A binder for the cyanobacterial UPF0102 protein CYA_0708 faces a mixed chemical problem. The site combines helices, strands and loops, with greasy side chains lying among glutamines and charged residues. Covering it means burying the hydrophobic parts while finding partners for the polar groups that lose their water.

Target sequence: MPKRTSLQNMGEAGEACVRQYLEEQGWQILAQQWRCRWGELDLVASRAGELIFVEVKTRSGQGWDQKGLLAVGIQKQQRLIRAAQAFLSQHPDLAELACRFDVALVEQRPGKEGVSYALADYLQGAFELWE

The starting binder, a 125-residue nanobody: EVQLQASGGGFVQPGGSLRLSCAASGYDFDIGIIGWFRQAPGKEREFVSAINTGGGGTTYYADSVKGRFTISRDNSKNTVYLQMNSLRAEDTATYYCAPALFPGGRGFRGFAAYWGQGTQVTVSS

Numbering is sequential along each chain, with no antibody scheme, and residues belong to the binder unless labelled as the target's. All structures and binding effects here are model predictions, and experiments might show otherwise. Each design is built on the best so far, called the template.

## Design 1: CDR1 and CDR3 together

Carrying I to V at position 33, F to P at 102, R to Q at 109 and G to A at 110, the binder improves in predicted binding and becomes the template.

In CDR3, P102 trades phenylalanine's contact with target E96 for target A95 and C99, keeping a backbone hydrogen bond to the latter. Q109 adds a hydrogen bond to the backbone of target C99. Where glycine only grazed target W130, A110 rests against it and pairs backbones, perhaps because alanine steadies the loop. V33 in CDR1 keeps its backbone bond to target Q85. No single swap can claim the gain.

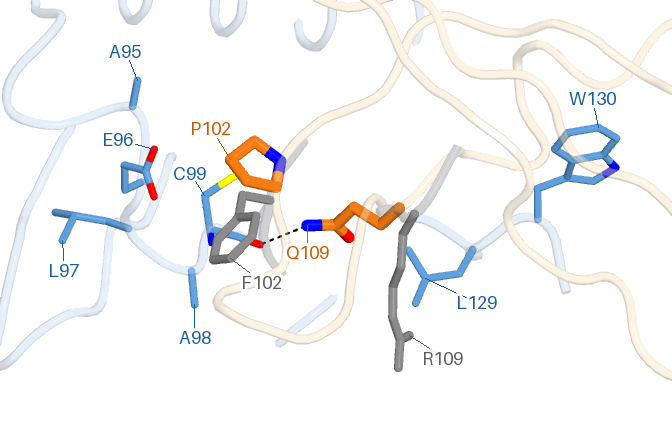
F to P at 102 and R to Q at 109 near target A95, E96, C99 and L129, with old side chains gray, new ones orange and target residues blue. Only one of the repeated predictions is pictured each time, with dashes for its possible hydrogen bonds; the text goes by what most predictions agree on, which may be fewer bonds.

## Design 2: position 106

The predicted effect of R to G at position 106 is about neutral, so the template stays. Neither residue holds a steady contact with the target, suggesting that this CDR3 charge contributes little.

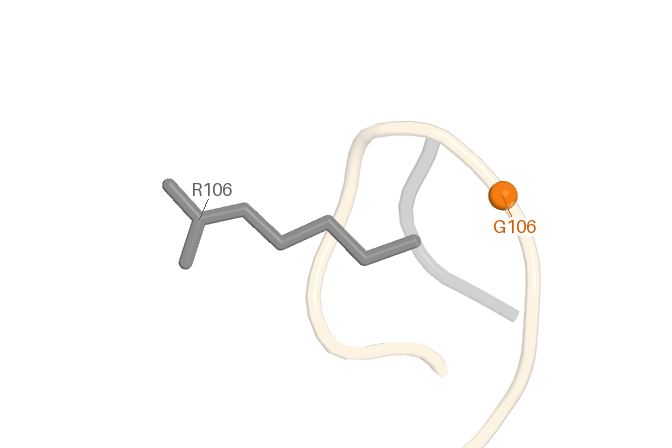
R to G at 106, with the old binder laid onto the new pose.

## Design 3: positions 27, 111 and 112

Swapping Y to F at position 27, F to L at 111 and A to L at 112 greatly weakens predicted binding. In the template, Y27 hydrogen-bonds to target Q85, F111 nestles among target I81, F101, F127 and L129, and A112 pairs backbones with target E128. Leucine may fill the ring's hydrophobic pocket poorly, but the variant has no reliable modelled position to confirm this.

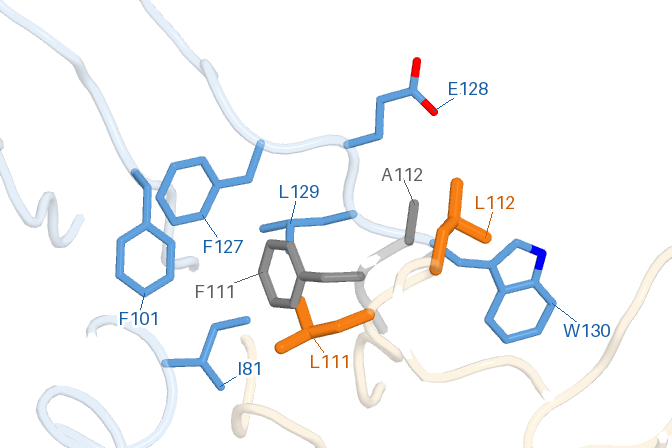
F to L at 111 and A to L at 112 near target I81, F101, F127 and E128.

## Design 4: position 101

With L to V at position 101, modelled binding is far weaker than the template's. L101 in CDR3 lies against target Q85, C99 and F101, whereas the variant finds no convincing fit. Valine is also hydrophobic, but it is shorter and branches nearer the backbone, so reach and shape probably matter.

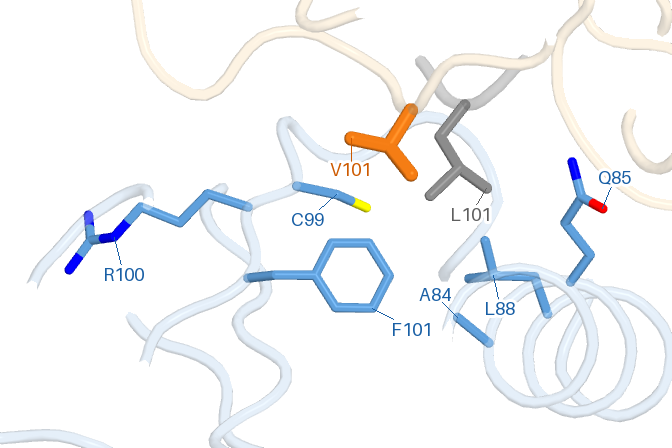
L to V at 101 near target Q85, C99 and F101.

## Design 5: position 102

After a swap of P to Y at position 102, predicted binding is reduced. Tyrosine still touches target A95 but loses both the packing and the backbone bond with target C99. The original phenylalanine made that bond, so an aromatic ring does not rule it out. Proline may simply hold the loop in a more suitable shape.

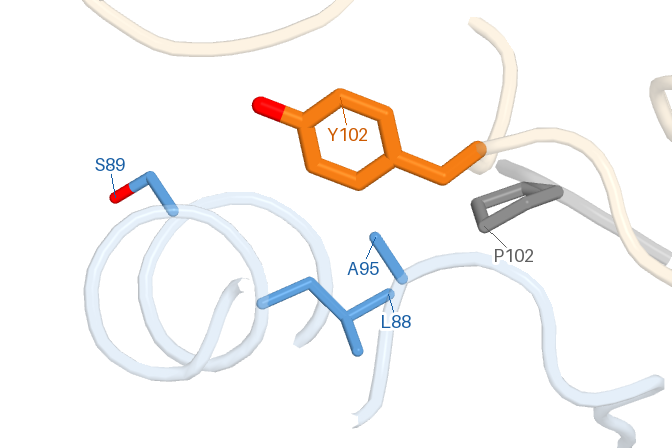
P to Y at 102 near target L88, S89 and A95, with the old binder laid onto the new pose.

## Design 6: positions 32, 101, 110 and 114

Carrying G to E at position 32, L to I at 101, A to S at 110 and Y to S at 114, the binder is severely impaired in predicted binding. No trustworthy complex emerges. Possible causes include crowding beside target Q85, which G32 only brushed, altered branching at 101, and losing the Y114 ring that lay against target Q78 and I81.

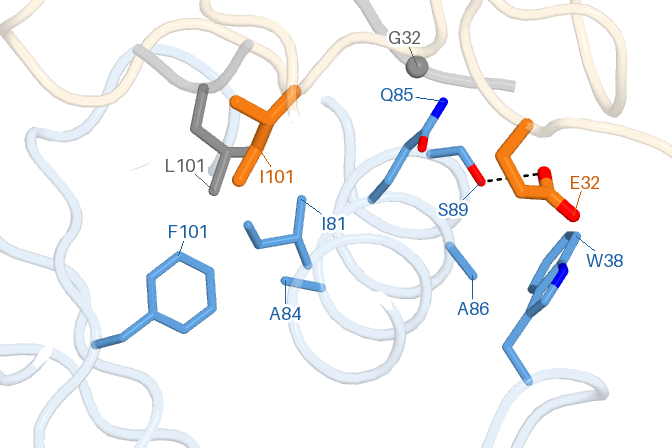
L to I at 101 and G to E at 32 near target W38, Q85 and F101.

## Design 7: positions 27, 33, 101 and 102

The computed effect of Y to F at position 27, V to L at 33, L to M at 101 and P to A at 102 is strongly unfavorable. In the template, these residues meet target Q85, C99 or both. Methionine and alanine may loosen that fit by adding flexibility, though the variant's placement is too uncertain to tell.

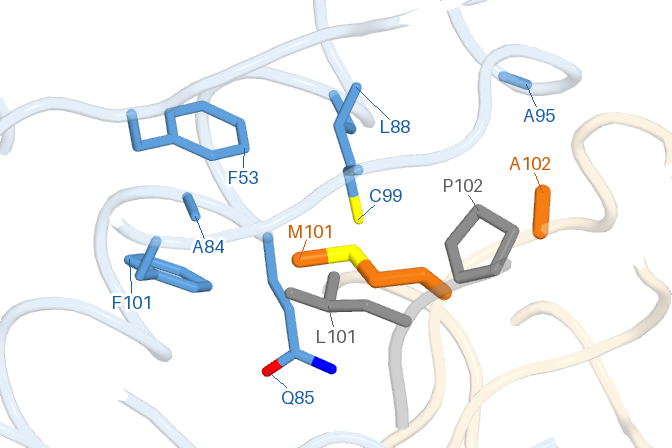
L to M at 101 and P to A at 102 near target Q85, A95, C99 and F101.

## Design 8: positions 28, 33 and 113

Swapping D to W at position 28, V to S at 33 and A to Y at 113 sharply weakens predicted binding, leaving no dependable pose. Tryptophan cannot reproduce D28's salt bridge to target R37, and tyrosine may be too large for the place A113 occupies against target I74 and Q77.

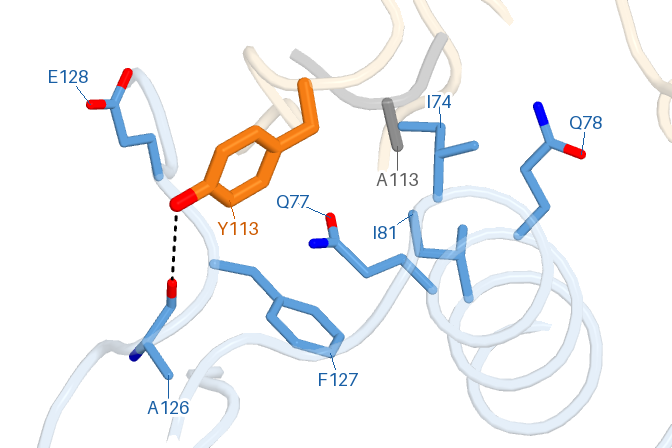
A to Y at 113 near target I74, Q77 and Q78.

## Design 9: along CDR3

With G to Y at position 104, F to I at 111, A to S at 112 and Y to F at 114, modelled binding is weaker than the template's.

The binder shifts. Y104 gains a hydrogen bond to target E50, and S112 pairs with target L129 instead of E128. Meanwhile, I111 loses the contacts with target F101 and F127, and F114, lacking a hydroxyl, loses the bond to the backbone of target Q78. The new contacts apparently fail to make up for the old.

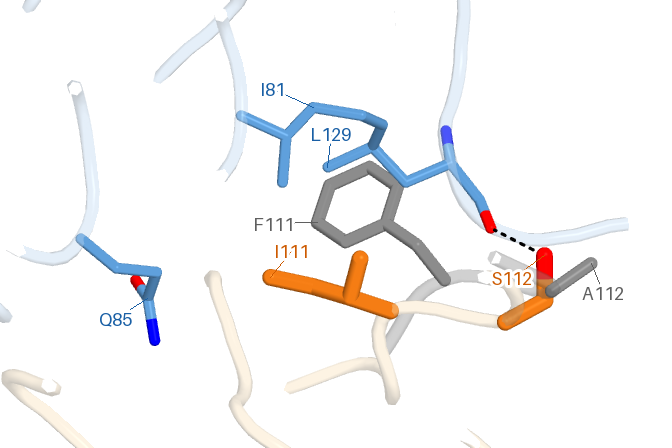
F to I at 111 and A to S at 112 near target I81, Q85 and L129, with the old binder laid onto the new pose.

## Design 10: positions 53, 100 and 106

Following T to I at position 53, A to V at 100 and R to G at 106, predicted binding is enhanced, making this the new template.

The contacts do not explain why. Positions 53, in CDR2, and 106 have no steady target partner before or after, V100 keeps alanine's backbone bond to target Q85, and D28 loses its salt bridge. Valine might stiffen the base of CDR3, but its effect is not isolated.

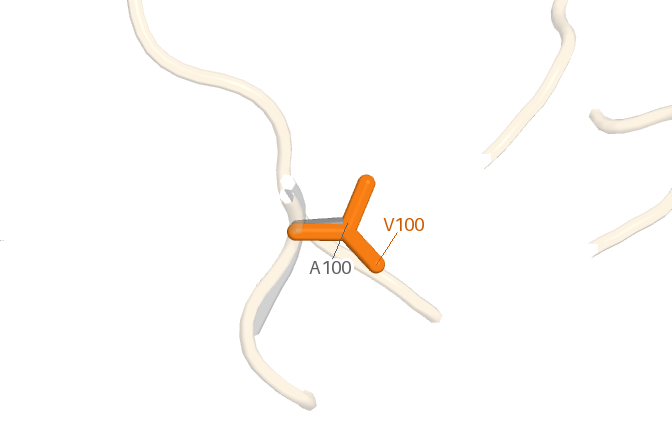
A to V at binder position 100.

## Design 11: positions 101, 104, 110 and 112

Carrying L to M at position 101, G to T at 104 and A to P at both 110 and 112, the binder is predicted to bind far less well, and it cannot be placed reliably. The two alanines pair backbones with target W130 and E128. Proline lacks an amide hydrogen and restricts the chain, so it could disrupt that pairing.

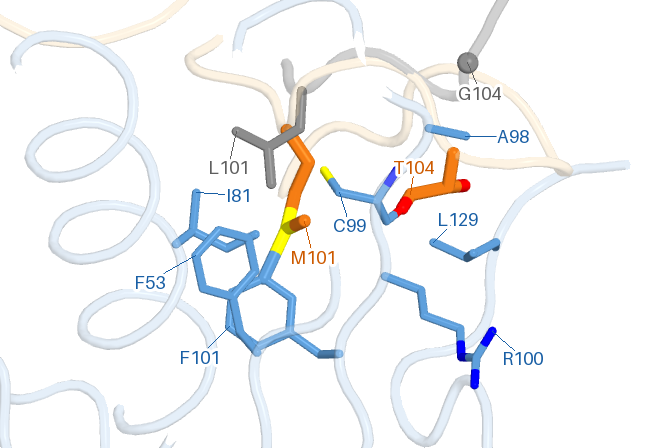
L to M at 101 and G to T at 104 near target A98, C99 and F101.

## Design 12: position 104

The computed effect of G to S at position 104 is roughly nil, and the template stays. Like glycine, serine only skims target A98. The salt bridge from D28 to target R37 returns without evident benefit.

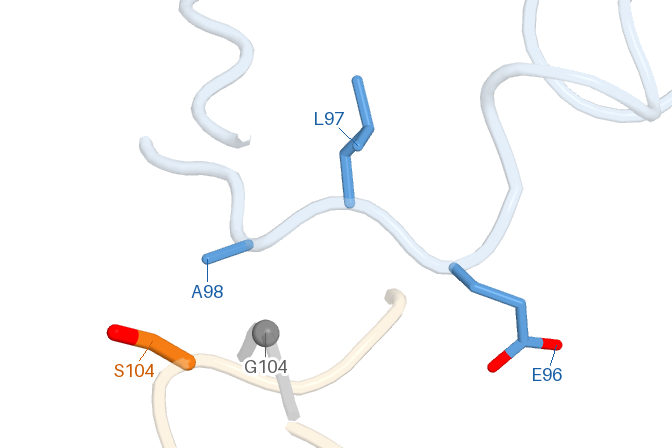
G to S at 104 near target E96, L97 and A98.

## Design 13: positions 27, 102, 110 and 114

Swapping Y to L at position 27, P to L at 102, A to T at 110 and Y to P at 114 greatly weakens predicted binding. The template's Y27 hydrogen-bonds to target R82 and Q85, and Y114 to target Q78. Removing both rings plausibly loosens the hold on that helix, although there is no credible pose to inspect.

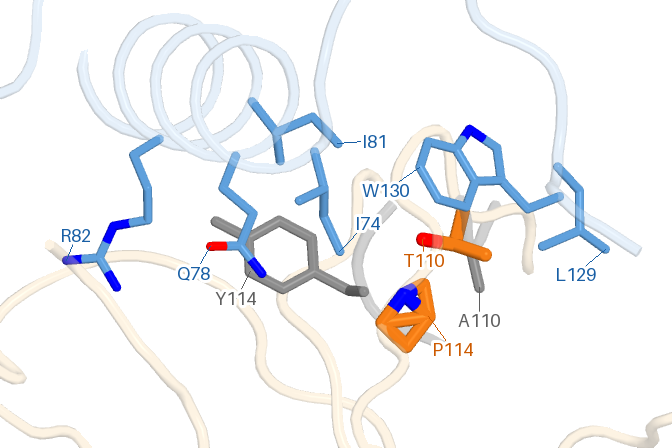
A to T at 110 and Y to P at 114 near target Q78, I81 and W130.

## Design 14: position 103

With P to S at position 103, modelled binding is stronger, and this design becomes the template. Proline had no steady target contact, and serine only brushes target L97 and A98, which hardly explains the gain. A freer backbone may help neighboring L101 and P102 settle.

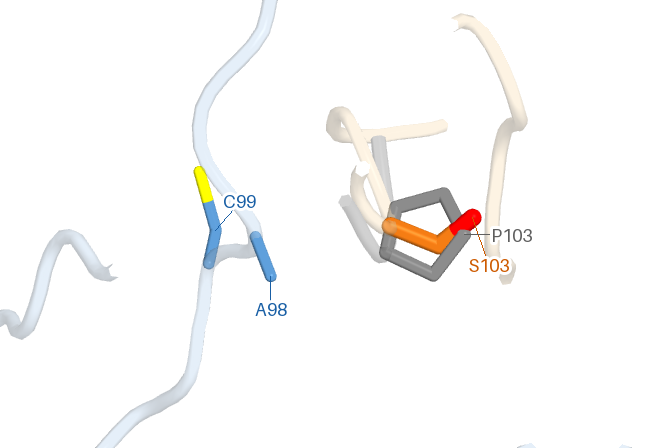
P to S at 103 near target A98 and C99.

## Design 15: positions 106, 110, 111 and 114

Following G to F at position 106, A to L at 110, F to D at 111 and Y to V at 114, predicted binding is greatly reduced, with no well-defined complex. Burying aspartate's charge in F111's hydrophobic pocket would be costly, though the other swaps may also contribute.

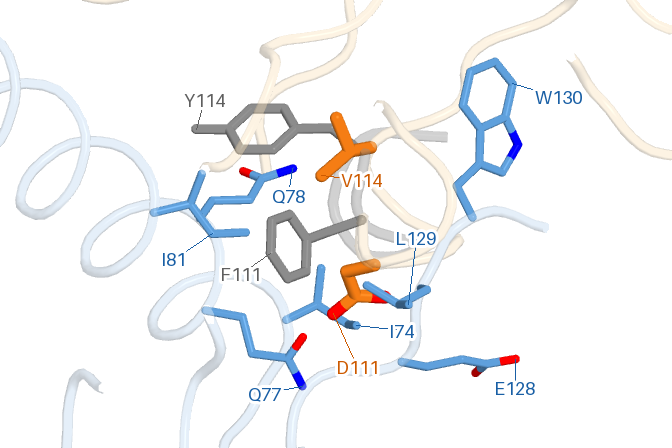
F to D at 111 and Y to V at 114 near target Q78, I81 and L129, with the variant laid onto the earlier design's pose.

## Design 16: positions 27, 30 and 110

Carrying Y to D at position 27, D to E at 30 and A to T at 110, the binder is heavily impaired in predicted binding. D27 loses tyrosine's packing against target R82. E30 gives up D30's salt bridge to target R37, instead touching target W38 and making a backbone bond with target R82. T110 keeps alanine's contacts with target W130, so suspicion falls on the CDR1 swaps.

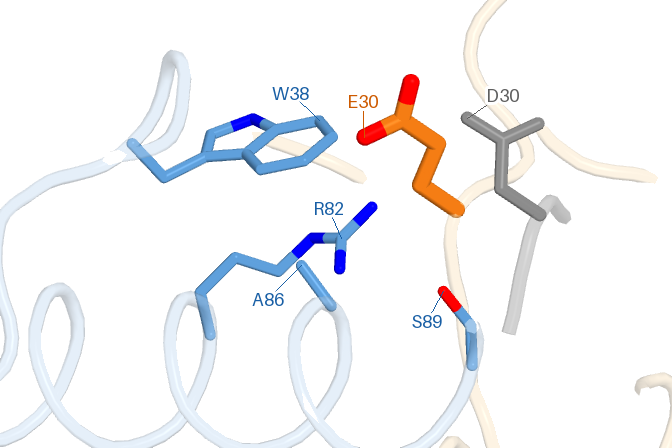
D to E at 30 near target W38, R82 and A86, with the old binder laid onto the new pose.

## What this target wants

Design 14 is the best overall, with predicted binding far better than at the start. It carries forward V33, I53, V100, P102, S103, G106, Q109 and A110.

Its sequence: EVQLQASGGGFVQPGGSLRLSCAASGYDFDIGVIGWFRQAPGKEREFVSAINIGGGGTTYYADSVKGRFTISRDNSKNTVYLQMNSLRAEDTATYYCAPVLPSGGGGFQAFAAYWGQGTQVTVSS

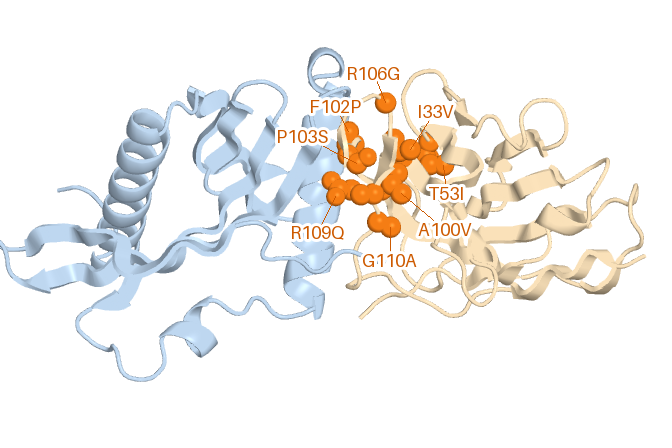
The final complex, with the target pale blue, the binder pale orange and side chains that differ from the start as orange spheres.

The predictions favor a CDR3 that combines close hydrophobic fit with backbone pairing. That means leucine at 101 against target C99 and F101, phenylalanine at 111 in the hydrophobic pocket, and tyrosine at 114 beside target Q78. Proline at 102 and small residues at 110, 112 and 113 supply backbone bonds, while position 103 prefers serine to proline.

Around this core, the favored design keeps Y27 against target R82, an aspartate near target R37, and framework residues F37, R45, Y96 and W115 around target W130.

The predictions argue against valine at 101 and tyrosine at 102, each tested alone. Less directly, since those swaps come in groups, they discourage removing the rings at 27, 111 and 114, or putting bulky residues or proline in place of the alanines that bond through the backbone.